# Designing a minibinder against an RNA-binding protein from Clostridiaceae bacterium

Target sequence: MTSFVHDIRPGMVVRSVAGHDKNSSYLVLQTAADRVWLCDGSSRPVSKLKLKNVRHVRIVDPDEQTEFLEDLQKLGDDGQKNARIRQLLSPYNLKHPLNPARNEGGT

Starting minibinder: PPLSARAIVDQIADIVAPLGPGAGGDPDETDMDRMVRLLQKRKDISPELLAAIIAINKDPNASQVEKFRRILAAADAEDAQ

The predicted pose of the binder on its target:
Amino acid sequence: MTSFVHDIRPGMVVRSVAGHDKNSSYLVLQTAADRVWLCDGSSRPVSKLKLKNVRHVRIVDPDEQTEFLEDLQKLGDDGQKNARIRQLLSPYNLKHPLNPARNEGGT
Amino acid sequence: PPLSARAIVDQIADIVAPLGPGAGGDPDETDMDRMVRLLQKRKDISPELLAAIIAINKDPNASQVEKFRRILAAADAEDAQ
């Protein structure tokens, strides 16, 4: 009997919750058993997917992005694929404070 | 107690997870290549399983995910014996 607490599928956006890449966001490209193969279009391009355990990621966007994945397959160049993935992930990577220090009139 | 074949593969996959691109000096090395290289250094993996894993990783027509699935299946088959 298989547990379904880790229902991660290709096309979803996930965030790492452990390791040096904690809080990094990735597109899930493939899954196998309790592992996910992740891409961010930058340090982990489509040619060098990051392998992680499902327990070390959390779903940030459960939309499987099926049309986006189909569009990626039509691109003939890895650089184009990586650029599109970076654009997809940009909103999720902007959740970190950009400038937490502010000009304040009093201490 | 001794680790099952599946547990050995799982441990190595977890060791690879924190490694950045180009760790180990080869910028073209994939996480699958790193897994296989580290598995070759293990002393508690059967020679038959290791040979199968090496052969699976050499398949030029298999994706990284297909290689991983076949490696897990090989480990599970050994554990079932």

All structures here are predicted, and every verdict on binding is computed from their interfaces rather than measured.

## Helix 2 and the contacts around it

The first variant changes the binder's D to Y at position 10, D to E at 31 and L to Y at 72. D10 forms a salt bridge with target R35, and L72 grazes target A33. D31, in helix 2, pairs with the target's R44 and K50, packs against its L51 and hydrogen-bonds to that residue's backbone. Predicted binding is sharply reduced, with no reliable docking, so the starting design remains the template. Lost charge at 10, added reach at 31 or bulk at 72 could each be responsible.

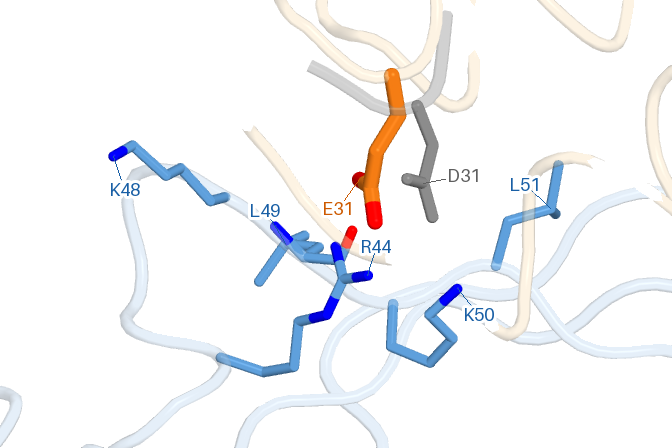
D to E at position 31, overlaid on the earlier pose near target R44, K50 and L51, with the old side chain gray, the new one orange and target residues blue. Only one of the repeated predictions is pictured each time, with dashes for its possible hydrogen bonds; the text counts only contacts that most of the models share.

Next come V to W at position 16, M to L at 35 and V to L at 65. V16 bonds through its backbone to target K50, M35 brushes target L51, and V65 rests on target Q30 and W37. This variant ranks far worse, and the model cannot place it with confidence. The larger side chains at 16 and 65 may not fit, though neither is tested alone.

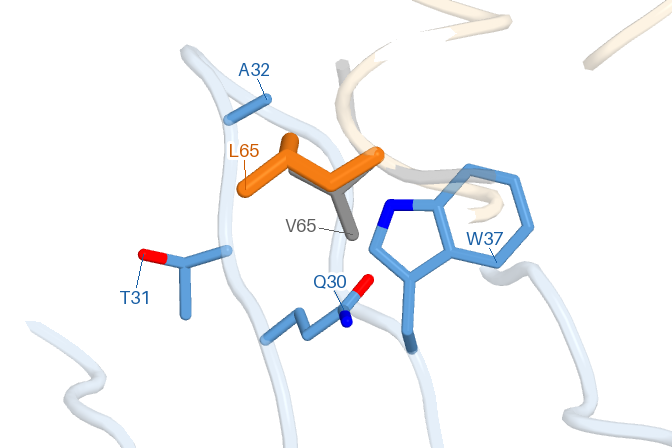
V to L at position 65, beside target Q30, T31 and W37.

D to E at position 31 returns, now with L to F at 19 and S to G at 63. The backbone of L19 hydrogen-bonds to target R44 and K50, while S63 has no lasting contact. The combination is predicted to impair binding and yields no dependable pose. With glutamate common to both setbacks involving 31, I suspect that charge alone is insufficient there.

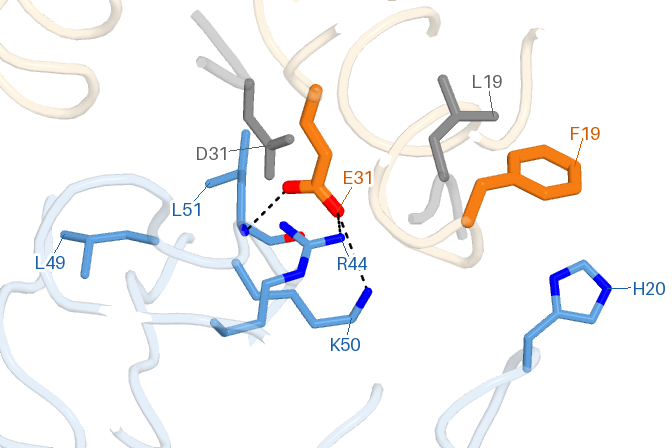
D to E at position 31 and L to F at 19, with target H20, R44, K50 and L51.

Another variant pairs P to Q at position 27 with D to A at 31. P27 offers a backbone hydrogen bond to target K48, near the salt bridges of D31. By the model, the variant is less likely to bind, and its placement is uncertain. Alanine cannot form those bridges, although losing the proline may also loosen the loop.

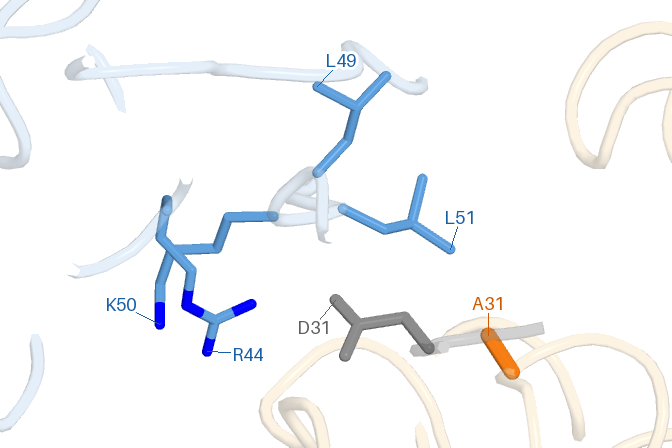
D to A at position 31, facing target R44, K50 and L51.

The following changes are D to N at position 10, D to E at 14 and Q to R at 64. Both aspartates pair with target R35, and Q64 lies against target W37. Predicted binding falls steeply, and no convincing complex emerges. Neutralizing one partner of R35 while lengthening the other is a possible cause, but the arginine's share cannot be separated.

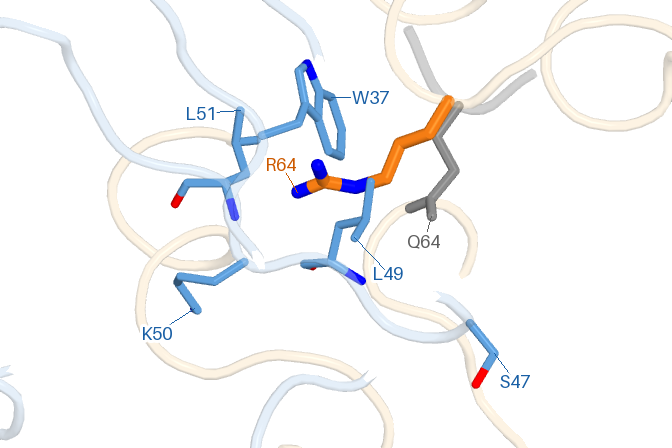
Q to R at position 64, superimposed on the earlier pose near target W37 and L49.

D to R at position 31 is then tried alone, replacing the partner of target R44 and K50. It ranks far worse, again without a trustworthy pose. Here the position is isolated, and the likely reason is simple: a positive group now faces the basic residues that held the carboxylate.

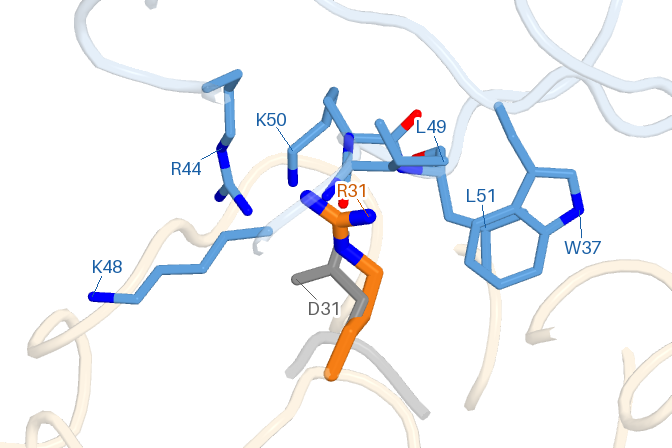
D to R at position 31, laid over the earlier pose beside target R44, K50 and L51.

## The end of helix 1 and its neighbors

The next variant carries P to M at position 18 and D to E at 28. P18 only skims target H20 and K50, and D28 skims target K48. Predicted binding is greatly improved, and this becomes the template. M18 packs against the target's A18, G19 and H56 and makes a backbone-to-backbone hydrogen bond with its H20. Binder A17 also settles against target K52, while binder P21 leaves target R44. Since E28 remains peripheral, methionine is the likelier contributor: it supplies a flexible nonpolar chain and the backbone NH that proline lacks.

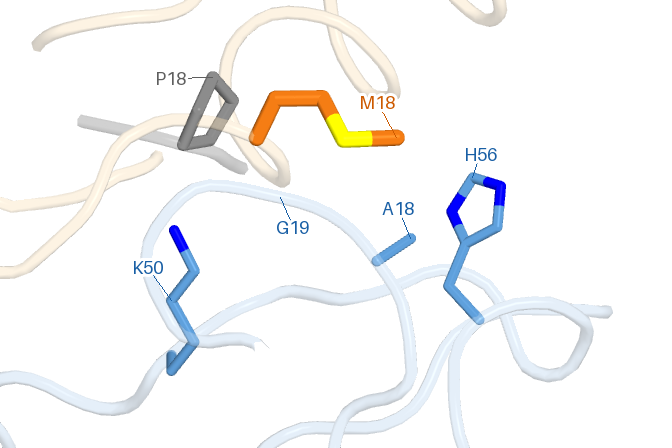
P to M at position 18, among target A18, G19, K50 and H56.

L to E at position 19 alters a residue that, in this template, has only glancing contact with target H20 and K50. The change is predicted to improve binding and is carried forward. The backbone of E19 bonds to target K50, and that of binder A17 gains a bond to target K52. No salt bridge appears, so the benefit may come from a better-seated loop or general attraction to this basic surface.

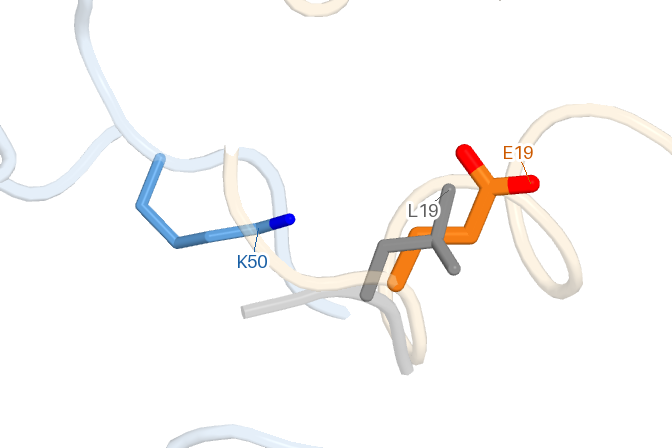
L to E at position 19, next to target K50.

M to R at position 32 replaces a side chain packed against target W37. The variant ranks worse and is dropped. R32 finds no steady partner. Binder F68 gains packing on target L51, but binder D31 loses its own, and binder R69 loses its bond to the backbone of target T31. Methionine's nonpolar surface probably suits this spot better than a charged group.

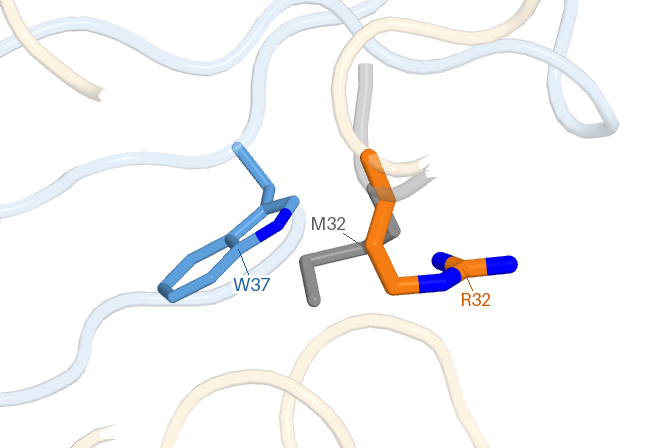
M to R at position 32, near target W37.

Then come D to K at position 14, E to L at 19 and E to L at 28. D14 pairs with target R35 and hydrogen-bonds to target N53, E19 has its backbone bond to target K50, and E28 grazes target K48. The model finds this variant much less likely to bind and gives it no firm position. Removing these acids while adding a lysine plausibly works against such a basic site.

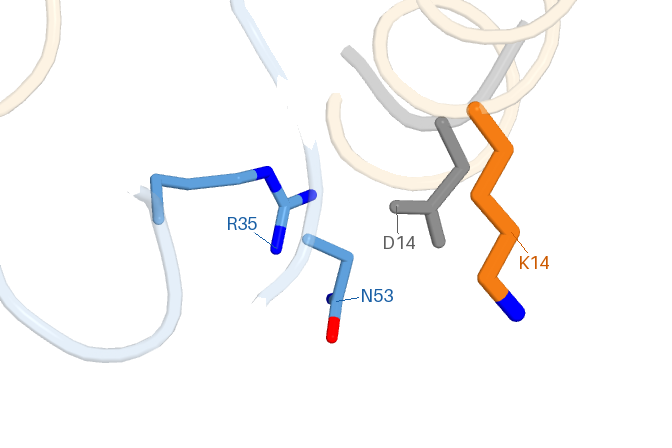
D to K at position 14, with target R35 and N53.

## The surfaces around target K52 and W37

This variant combines A to D at position 17, E back to D at 28 and V to P at 65. A17 bonds through its backbone to target K50 and K52, E28 is at the fringe by target K48, and V65 lies on target Q30 and W37. It ranks better, and all three changes enter the template. D17 forms a salt bridge with target K52 and hydrogen-bonds to target H56 and the backbone of target N53. P65 extends its packing to target T31, and binder Q64 gains a hydrogen bond to target W37. The aspartate looks well matched to these donors, but proline may share the credit.

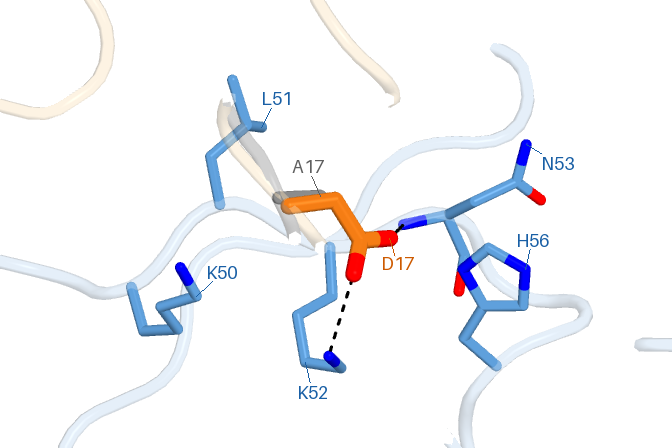
A to D at position 17, alongside target K50, K52, N53 and H56.

G to V at position 20 comes with Q to R at 64. G20 is in faint contact with target H20, while Q64 packs and hydrogen-bonds against target W37. Predicted binding is essentially unchanged, so the template stays. V20 packs on the histidine, and R64 trades the bond to W37 for one to target Q30, also reaching target L49. The added contacts bring no evident gain, but arginine is tolerated at 64 in this setting.

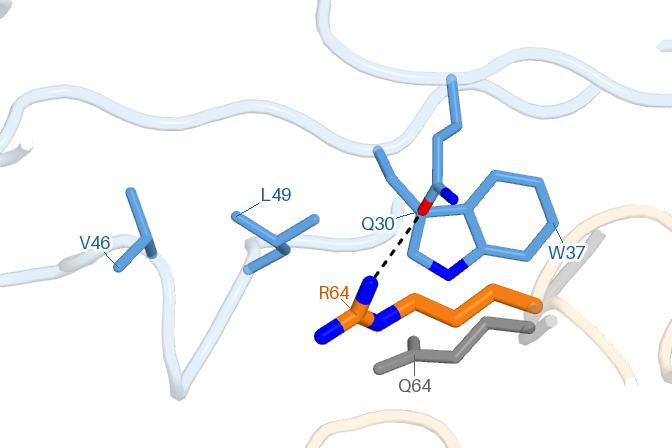
Q to R at position 64, with target Q30, W37, V46 and L49.

The next pair is G to D at position 20 and L to I at 72, where the old residues lightly touch target H20 and A33, respectively. The variant ranks about level with the template and is not kept. D20 packs on the histidine without a salt bridge, and I72 stays marginal. Both positions probably lie at the rim of the interface.

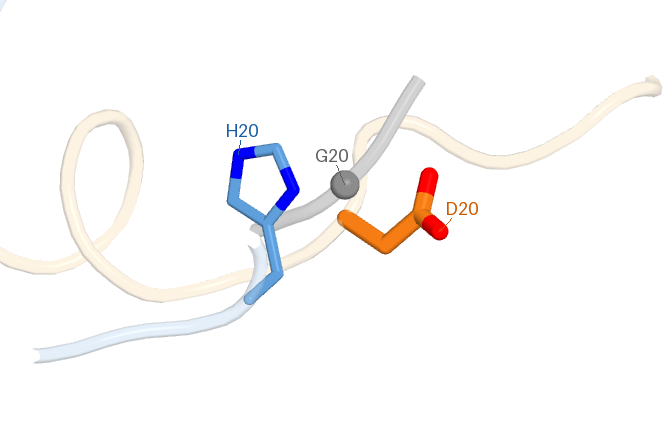
G to D at position 20, beside target H20.

D to R at position 31 reappears with M to Q at 32 and P to Y at 65. D31 still bridges target R44 and K50, M32 now just brushes target W37 and L51, and P65 sits on target Q30, T31 and W37. These changes are predicted to impair binding severely, leaving no credible pose. The charge reversal could suffice, given its effect alone, and tyrosine may add crowding.

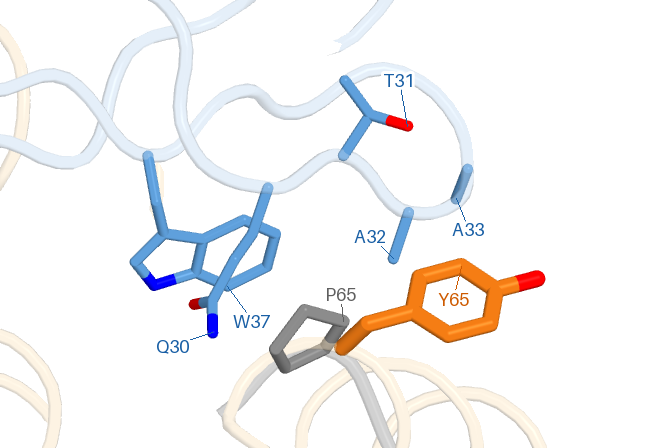
P to Y at position 65, placed on the earlier pose against target Q30, T31 and W37.

D to N at position 17 and D to N at 28 swap acids for amides. D17 engages target K52, N53 and H56, whereas D28 hardly meets target K48. Predicted binding is reduced. N17 keeps the hydrogen bonds to N53 and H56 but loses the salt bridge, and binder D14 lets go of target N53. Because shape is nearly preserved, charge probably matters, most plausibly at 17.

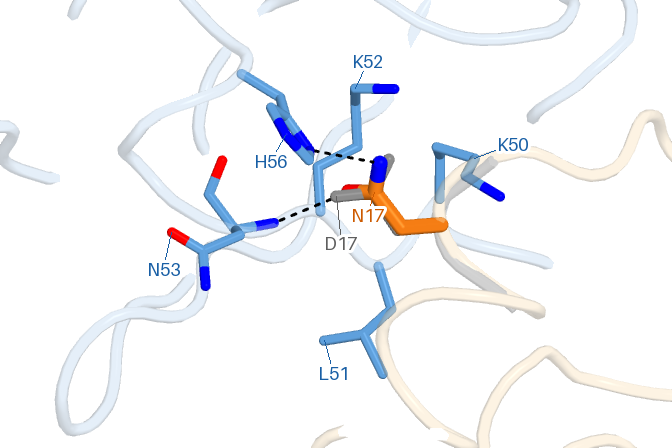
D to N at position 17, near target K52, N53 and H56.

D to L at position 14 accompanies P to A at 65. D14 binds target R35 and N53 in the model, and P65 covers target Q30, T31 and W37. The predicted binding hardly moves, and the template is retained. L14 makes only passing contact with target R35 and H56. A65 still packs on W37, and the backbones of both A65 and binder Q64 bond to Q30. Either the salt bridge at 14 is dispensable or these new bonds offset its loss.

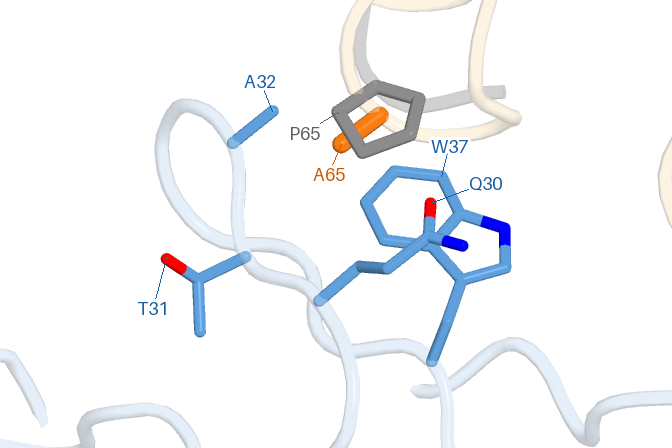
P to A at position 65, with target Q30, T31 and W37.

## What this target wants

The best design differs from the start by D17, M18, E19 and P65. It ranks far better than the start, with a confidently predicted interface.

Final sequence: PPLSARAIVDQIADIVDMEGPGAGGDPDETDMDRMVRLLQKRKDISPELLAAIIAINKDPNASQPEKFRRILAAADAEDAQ

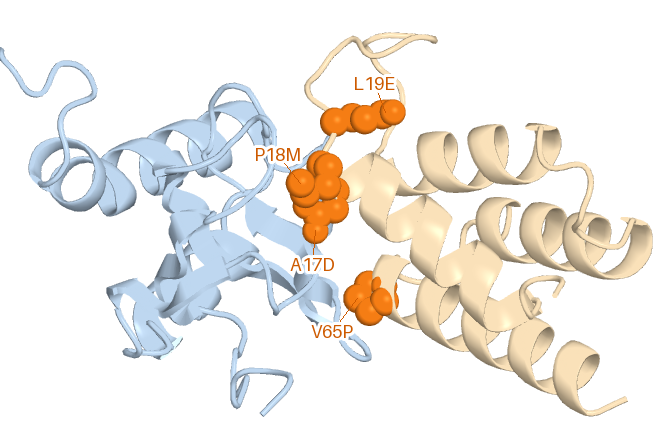
The final complex, with the target pale blue, the binder pale orange and side chains that differ from the start shown as orange spheres.

The predictions favor acids placed precisely against the target's basic residues. Aspartate at binder position 31 pairs with target R44 and K50, and every variant replacing it ranks worse, though only arginine is tested alone. Aspartate at 17 suits target K52, N53 and H56. Glutamate is preferred to leucine at 19, although its backbone bond does not persist in the final model. Binder D10 and D14 pair with target R35, with 14 appearing replaceable.

For packing, the models favor methionine at 18, against target A18, G19 and H56, and a compact proline or alanine at 65, against target W37. Binder Q64 and F68 also rest on that tryptophan, and binder R69 bonds to the backbone of target T31, though 68 and 69 are never varied. Positions 20 and 72 seem to offer little.

The predictions argue most clearly against arginine at 31 or 32. Bulky residues at 65 and wholesale removal of acids also look unfavorable, on the weaker evidence of combined changes.